The surface this minibinder covers is largely helical, with oily side chains set among acidic ones. It belongs to a recombinase from Pseudomonas. Every structure and every outcome described here is computed by a prediction model; no assay has measured any of it.

Target sequence: MPKGNKPTASPFSLAKGVALLIPNDKKIPVPSQLIWIRHMAGDGQGVMTVVDSLKELEALLPASCVWVASPLYVTKELRKTIGETPLFVASLPGLEGKELDDAIDIIQFEYRSQKLLANAVSRNNALKASAKAAENFSETAANLESILRKLWKEEGATLKNVAQQLTNMRIPTSTGADVWHATQVRRLLMKLGLY

Starting binder sequence: MKKKESKKLLKKMEKSIKKLKKVVKERSKESGSSFYNIILQFLDRIDDIIKGMKSGRLKGVSIKSVERIFSKLQRLITKLLYN

Predicted complex (target, then binder):
């Protein structure tokens, strides 16, 4: 019979695709990475060779293509290892060449920039909380100055008995607590220049 | 000179982001594709970066880097919209 049609596994298709899995990524477990790659690559090329290190990948080159699950896995080292071998990213289906490279750069930039933005917000929130606490302490010292001067002037005054008297008067601390301790009284007296 | 040029460039990018978000939102409603939502998230993130740079809260990111990334995003959006 005529030899016009060959099976998909003809001798003219010698190179196979390689799936590079990244172990120890808590966000994308290895089984999920492999499922994504196999789904996007389809059945047309048969079973891809699966590796989990750049060393193993390099030993399989030249390959028809290389797959990774995420654009965050496309490192400089990966690019150097595969050279001109076509690269695909399962989470960016239908993109290849320059469009894929641009999308990878955008996602990696966004990832790094999101971390920088989150760190800046966290630092600003901490500075606001510290400034508010200092303001509250200063207001408490000003509000209690006359009482603290009277109590501290009494003969035999101690930090403990002043703290007890403030507690007995139901005067809240700068944080709103109902119980005064000697260390809080000492700090207020120091702020007022009495201790 | 460079400070005045930088502020002008950030303003230009903000205007372009607003226009692109409007177009992508309209296409998202017609298509129903979740990929348009991913593009909108990227536009929002770049807008946040620009705002952080204008306020001085965000450091360590150059305007050149933001411009380069935004140009890449514009190319992807244009290809997506044009097919």
């Amino acid at each position: 019979m005529p030899k016009g049609n060959k099976p998909t596994a003809s001798p003219f298709s010698l190179a196979k695709g390689v799936a590079l899995l990244i172990p120890n990524d808590k966000k994308i477990p290895v089984p999920s990475q492999l499922i994504w790659i196999r789904h996007m690559a389809g059945d047309g090329q048969g079973v891809m060779t699966v590796v989990d290190s750049l060393k193993e990948l390099e030993a399989l080159l030249p390959a028809s293509c290389v797959w990774v699950a995420s654009p965050l896995y496309v490192t400089k080292e990966l690019r150097k290892t595969i050279g001109e071998t076509p690269l695909f990213v399962a989470s960016l289906p239908g993109l290849e060449g320059k469009e894929l490279d641009d999308a990878i750069d955008i996602i990696q930039f966004e990832y790094r920039s999101q971390k920088l933005l989150a760190n800046a917000v966290s630092r600003n929130n901490a500075l606001k909380a510290s400034a508010k606490a200092a303001e509250n302490f200063s207001e408490t010292a000003a509000n209690l100055e006359s009482i603290l001067r009277k109590l501290w002037k009494e003969e035999g005054a101690t930090l403990k008995n002043v703290a007890q008297q403030l507690t007995n008067m139901r005067i809240p601390t700068s944080t709103g607590a109902d119980v005064w301790h000697a260390t809080q009284v000492r700090r207020l007296l120091m702020k007022l220049g009495l201790y | 000179m460079k400070k005045k040029e930088s502020k002008k460039l950030l303003k230009k990018m903000e205007k372009s982001i607003k226009k692109l978000k409007k177009v992508v939102k309209e296409r998202s409603k017609e298509s129903g594709s979740s990929f348009y939502n991913i593009i909108l998230q990227f536009l929002d993130r770049i807008d946040d970066i620009i705002k952080g740079m204008k306020s001085g809260r965000l450091k360590g990111v150059s305007i050149k880097s933001v411009e380069r990334i935004f140009s890449k995003l514009q190319r992807l959006i244009t290809k997506l919209l044009y097919n």

The target offers the helical residues between Lys98 and Asn124, plus a loop from Leu92 to Leu95. Ile106, Ile107, Phe109, Leu116 and Leu117 supply the oily contacts, and Glu99, Asp102, Asp105 and Glu110 the negative charge. The binder answers with helix 2, helix 3 and the loop between them. In the starting design, the first running best, binder Phe42 rests on Ile106 and Ile107, Arg45 pairs with Glu110, and Lys72 and Lys79 face the acids.

## Mutant 1: F35H, I69T

Phe35, on binder helix 2, has no steady contact with the target. Ile69, on helix 3, lies against target Asp105, Ile106 and Phe109. Together the replacements are predicted to be strongly beneficial, and the mutant becomes the running best. The His35 side chain now hydrogen-bonds to the backbone of target Pro93, which a phenylalanine side chain cannot do; this may be part of the gain. Thr69 keeps Ile106 and Phe109. The pair was not separated.

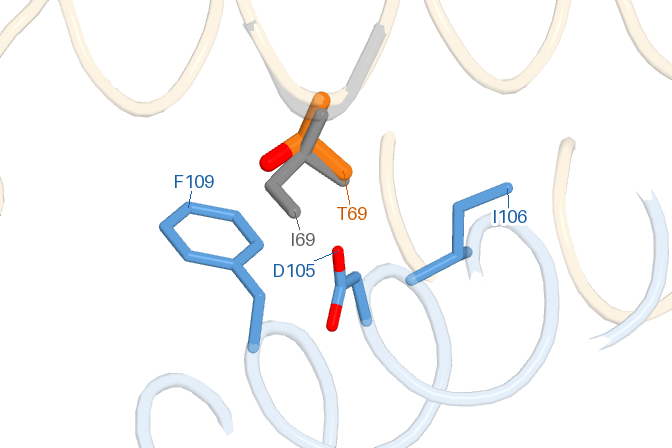
Binder replacement I69T, old side chain gray and new one orange, beside target Asp105, Ile106 and Phe109 in blue. Each close-up shows one of several predicted models, with close polar atoms joined by dashes; a bond that most other predictions lack is treated as absent in the text.

## Mutant 2: R75Y, L80Y

Both sites are on helix 3. Arg75 forms a salt bridge with target Asp102, though it also sits near the like-charged Lys98. Leu80 makes no steady contact. The mutant ranks far worse, so the running best stays. The model finds no reliable placement for it, leaving no new contacts to read. Losing the positive charge that pairs with Asp102 is a plausible cause, but L80Y may share the blame.

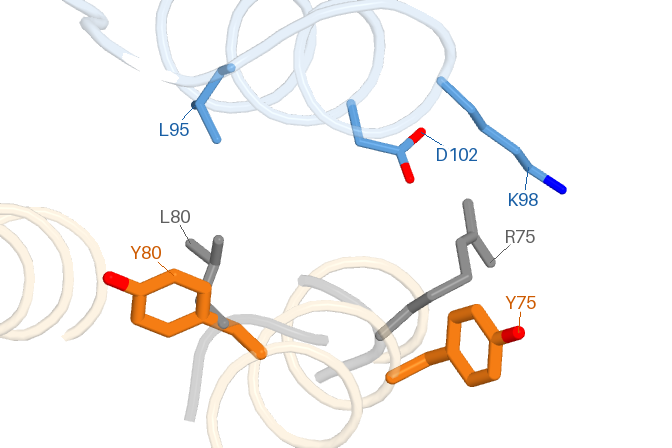
R75Y and L80Y laid onto the earlier design's pose, near target Leu95, Lys98 and Asp102.

## Mutant 3: K51Q, Y82N

Lys51 on helix 2 and Tyr82 on helix 3 both lack steady target contacts. Predicted affinity is essentially unchanged, and the running best is kept. Gln51 and Asn82 touch nothing steadily either, which probably explains the flat result.

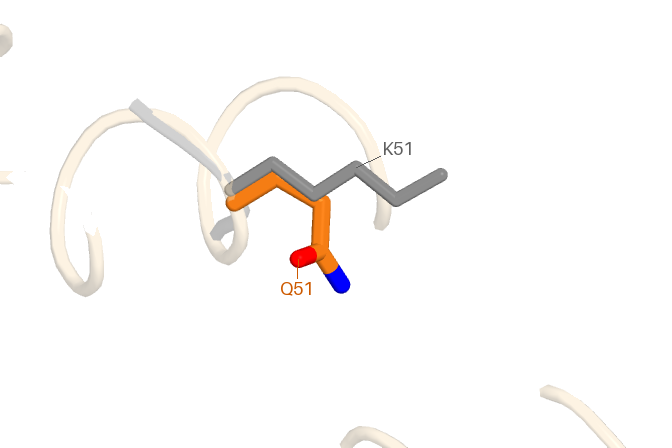
K51Q on the binder, with no target residue close enough to be drawn.

## Mutant 4: R45V, V66E

Arg45, on helix 2, lies against target Glu110. Val66, on helix 3, covers target Phe109. The double replacement is computed to be highly unfavorable and is set aside, with no trustworthy pose to inspect. Valine removes a positive charge beside Glu110, and glutamate brings a charge to oily Phe109; either mismatch could be responsible.

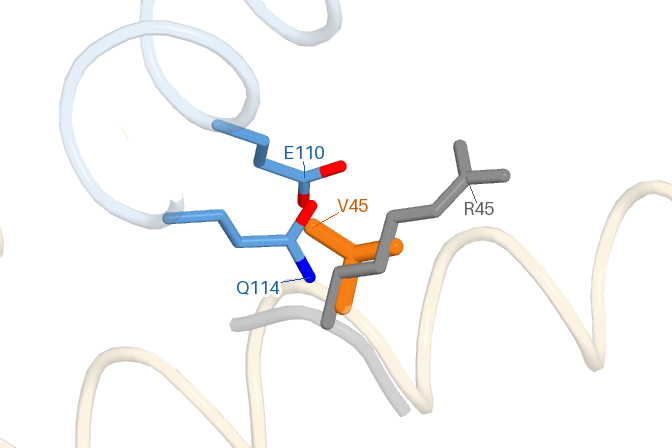
R45V laid onto the earlier design's pose, near target Glu110 and Gln114.

## Mutant 5: F42P, D48E, L58F

Phe42 on helix 2 touches target Ala103, Ile106 and Ile107. Asp48, on the same helix, only grazes Leu117, while Leu58 in the loop covers Leu116 and Leu117. This mutant scores below the running best, which stands. Pro42 keeps only Ile106, Glu48 gains a hydrogen bond to Gln114, and Phe58 holds both leucines. The smaller oily contact at position 42 is the likeliest cost, though the three replacements were not tested apart.

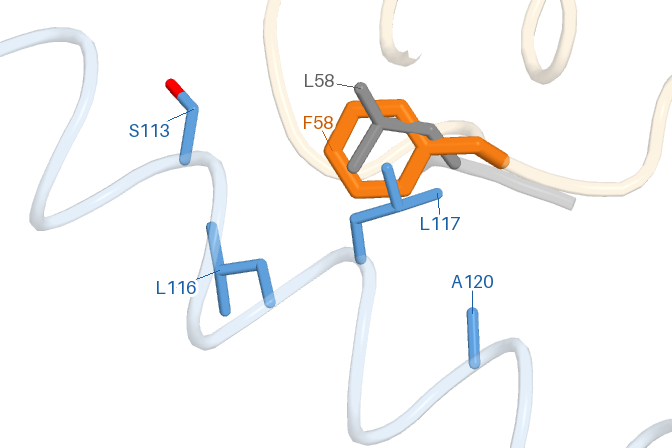
L58F in the binder loop, near target Ser113, Leu116, Leu117 and Ala120.

## Mutant 6: V61N, K72R

Val61, in the loop, rests on target Phe109 and Ser113. Lys72, on helix 3, touches Asp102, Asp105 and Ile106 and forms a salt bridge with Asp105. Predicted affinity decreases sharply, and the running best remains. No dependable pose emerges. Arginine preserves the positive charge, so charge alone does not explain the drop; polar asparagine beside oily Phe109 may contribute.

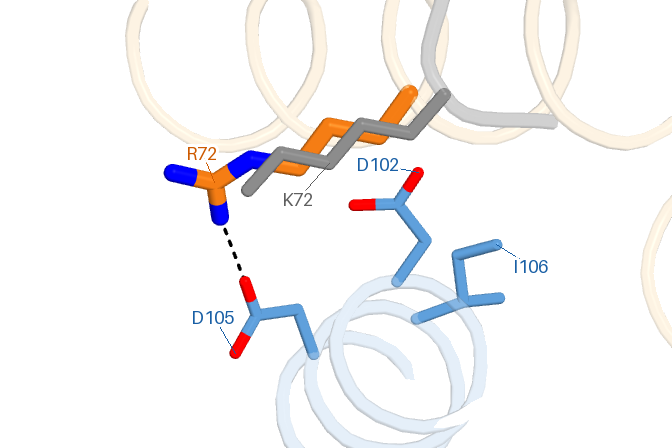
K72R on binder helix 3, near target Asp102, Asp105 and Ile106.

## Mutant 7: F42Y, K79E

Phe42 still covers target Ala103, Ile106 and Ile107. Lys79, on helix 3, forms a salt bridge with Glu99. The pair is predicted to be severely deleterious and is not carried forward; its placement is too uncertain to interpret. Glutamate at 79 would set negative charge near negative Glu99, a probable source of trouble, but the tyrosine cannot be cleared.

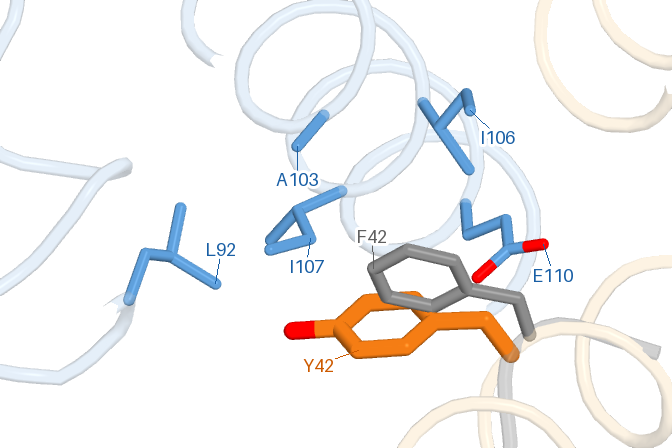
F42Y laid onto the earlier design's pose, near target Leu92, Ala103, Ile106, Ile107 and Glu110.

## Mutant 8: S34E, F42L, I46Q

All three sites are on helix 2. Ser34 has no steady contact, Phe42 covers Ala103, Ile106 and Ile107, and Ile46 only brushes Glu110. The mutant ranks better and becomes the running best. Leu42 stays on Ile106 and Ile107, Glu34 reaches Pro93, and the backbone at Gln46 hydrogen-bonds to Glu110. Leucine preserves the oily character position 42 needs, but the contacts do not show which replacement brings the gain.

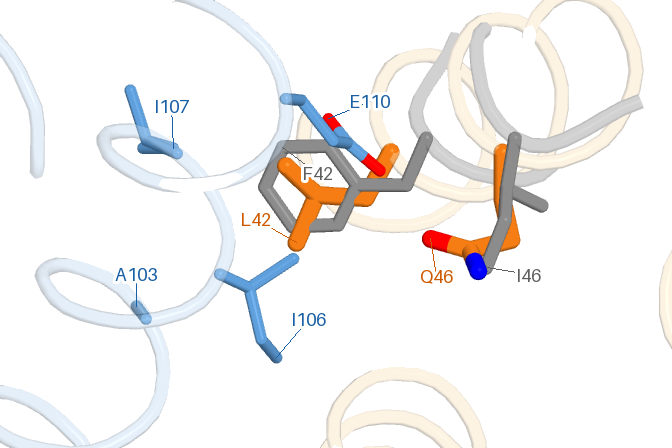
F42L and I46Q on helix 2, near target Ala103, Ile106, Ile107 and Glu110.

## Mutant 9: R57E, T69I

Arg57, in the loop, lightly touches target Leu117 and Ala120. Thr69 lies against Ile106 and Phe109. The mutant is predicted to be neutral, and the running best is retained. Glu57 gains a hydrogen bond to Asn124 and Ile69 keeps both of its contacts, while elsewhere Arg45 loses its salt bridge with Glu110. Gains and losses may simply offset.

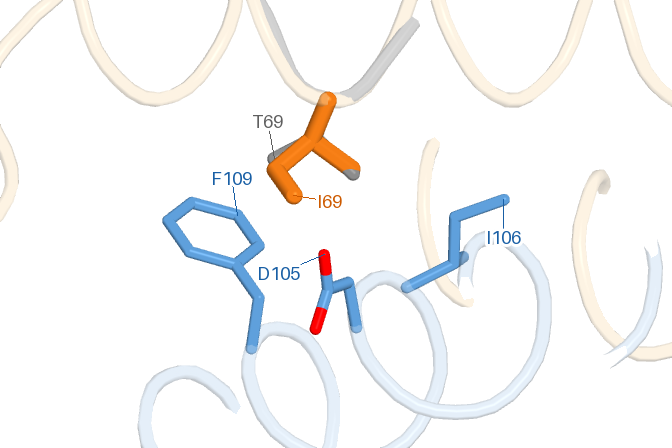
T69I on helix 3, near target Asp105, Ile106 and Phe109.

## Mutant 10: R45Q, T69I, L80F

Arg45 pairs with target Glu110 and also touches Gln114. Thr69 covers Ile106 and Phe109, and Leu80 rests on Leu95. The triple replacement scores far below the running best, which holds, and yields no confident arrangement. T69I did no evident harm in the previous mutant, so suspicion shifts to the other two. Glutamine lacks the charge that pairs with Glu110.

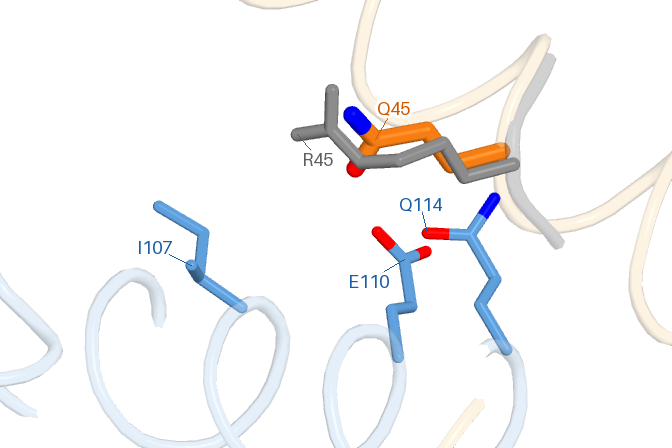
R45Q laid onto the earlier design's pose, near target Ile107, Glu110 and Gln114.

## Mutant 11: L42F, S65D, K72R

Leu42 covers target Ile106 and Ile107. Ser65, on helix 3, touches Phe109, and Lys72 forms a salt bridge with Asp105 while resting on Ile106. The mutant ranks worse and is dropped. Phe42 contacts Ala103 and Ile107, Asp65 stays on Phe109, and Arg72 bridges both Asp102 and Asp105. That extra salt bridge does not rescue the whole; a charged aspartate against oily Phe109 may weigh against it.

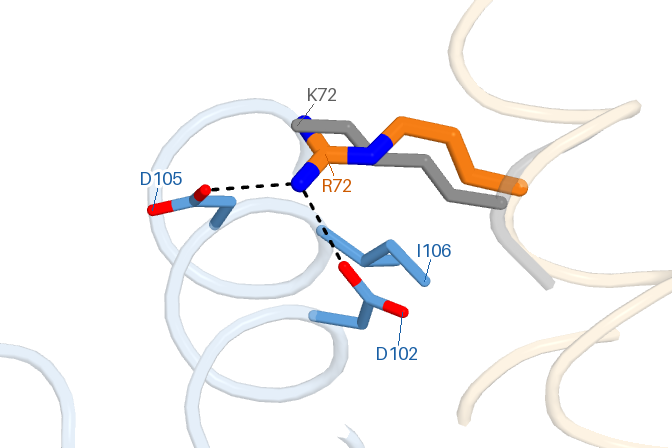
K72R in the later design, near target Asp102, Asp105 and Ile106.

## Mutant 12: I38V, I49F, L73D

On helix 2, Ile38 rests on target Leu92, and Ile49 on Glu110 and Ser113. On helix 3, Leu73 covers Ile106. Together the replacements are computed to be strongly unfavorable, leaving the running best in place and no clear pose. The plainest mismatch is L73D, which sets a charge against oily Ile106, though the other two remain possible contributors.

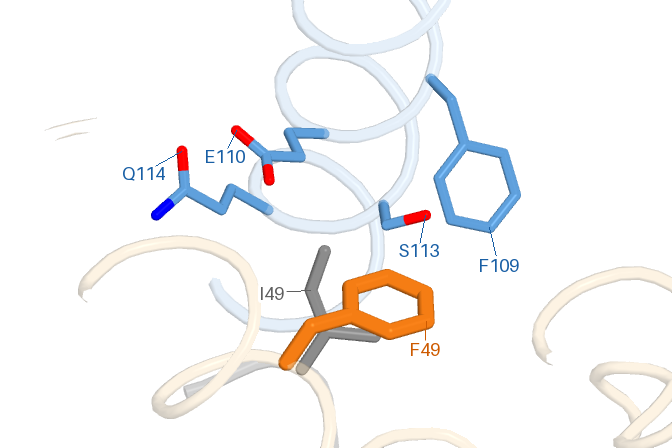
I49F laid onto the earlier design's pose, near target Phe109, Glu110, Ser113 and Gln114.

## Mutant 13: I38L, R57I

Ile38 rests on target Leu92, and Arg57 lightly touches Leu117 and Ala120. Predicted affinity increases, and this mutant is the new running best. Leu38 keeps Leu92, while Ile57 settles on Ala120, Val121 and Asn124. An oily side chain suits Ala120 and Val121, so R57I is a reasonable, unproven source of the gain. It comes despite the loss of Arg45's salt bridge with Glu110.

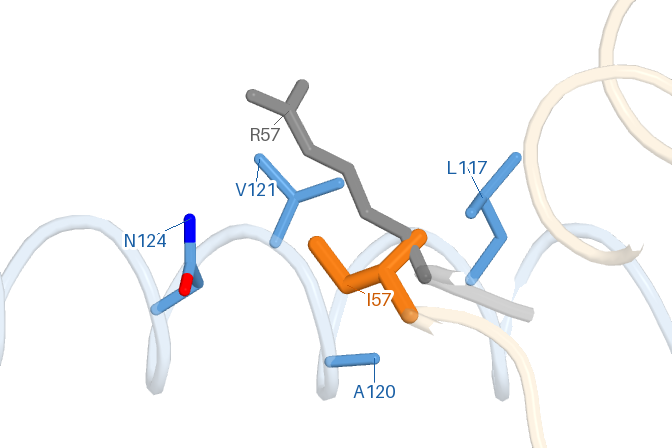
R57I in the binder loop, near target Leu117, Ala120, Val121 and Asn124.

## Mutant 14: L80I, N83R

Leu80 rests on target Leu95, and Asn83, at the end of the chain, has no steady contact. The mutant scores level with the running best, which is kept. Ile80 merely grazes Leu95, and Arg83 still touches nothing steadily. Isoleucine is as oily as the leucine it replaces, which may be why little changes.

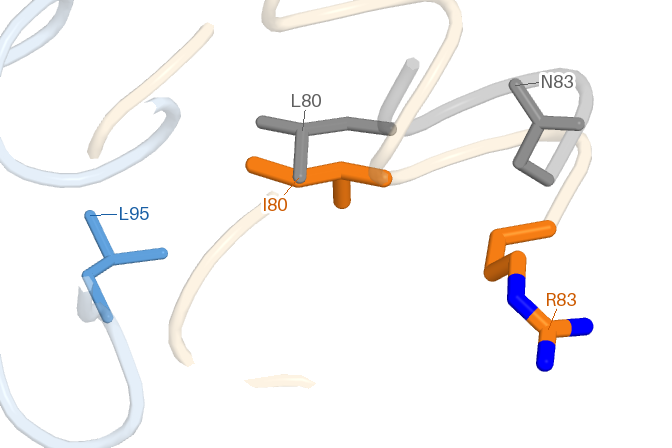
L80I and N83R near the binder's end, with target Leu95.

## Mutant 15: R45D, K79S

Arg45 lies against target Glu110 and Gln114, and Lys79 against Glu99. The mutant ranks far worse and is rejected, with no pose firm enough to read. Aspartate would place negative charge beside Glu110, and serine removes the positive charge near Glu99; both changes run against the acidic surface.

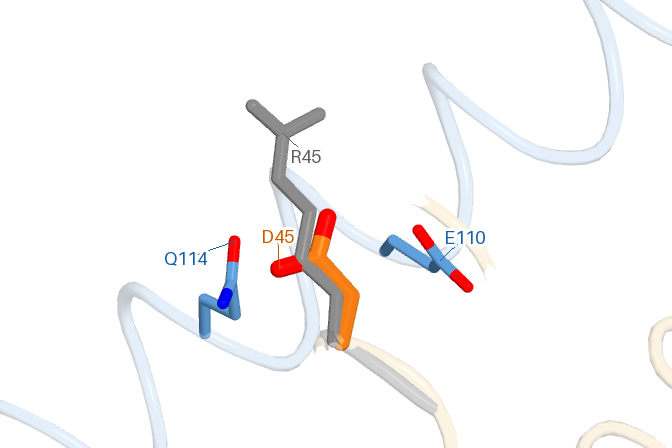
R45D laid onto the earlier design's pose, near target Glu110 and Gln114.

## The best design

The overall best is the mutant carrying I38L and R57I, on top of F35H, I69T, S34E, F42L and I46Q. It is predicted to rank far better than the starting design.

Final binder sequence: MKKKESKKLLKKMEKSIKKLKKVVKERSKESGSEHYNLILQLLDRQDDIIKGMKSGILKGVSIKSVERTFSKLQRLITKLLYN

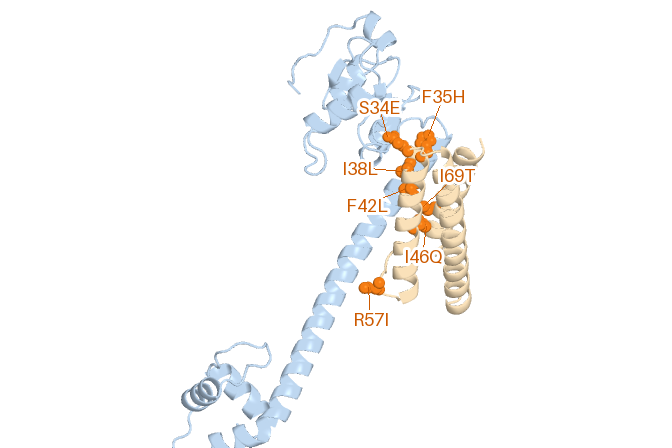
The whole final complex, target pale blue and binder pale orange, with side chains that differ from the start as orange spheres.

## What this target wants from a binder

The predictions favor oily side chains over the target's oily ridge: leucine at 42, 58 and 73, and valine at 61 and 66. Proline, tyrosine and phenylalanine at 42 all appear in mutants that lose ground, though phenylalanine served the early designs. Position 69 seems to accept threonine or isoleucine. In the loop, isoleucine at 57 suits Ala120 and Val121.

Facing the acids, the predictions favor positive charge: arginine at 45 and 75, lysine at 72 and 79. Valine, glutamine and aspartate at 45 each accompany a large predicted loss, as do glutamate and serine at 79. At 72, arginine appears only in mutants that rank worse, so lysine is the safer choice. Near the target's loop, histidine at 35 and leucine at 38 fit well, and 80 tolerates leucine or isoleucine, while both mutants with an aromatic there fall far behind.

What to avoid, then, is negative charge near Glu99 or Glu110, and polar or charged groups against Ile106 or Phe109. Because replacements were always made together, these are well-supported suspicions rather than isolated effects.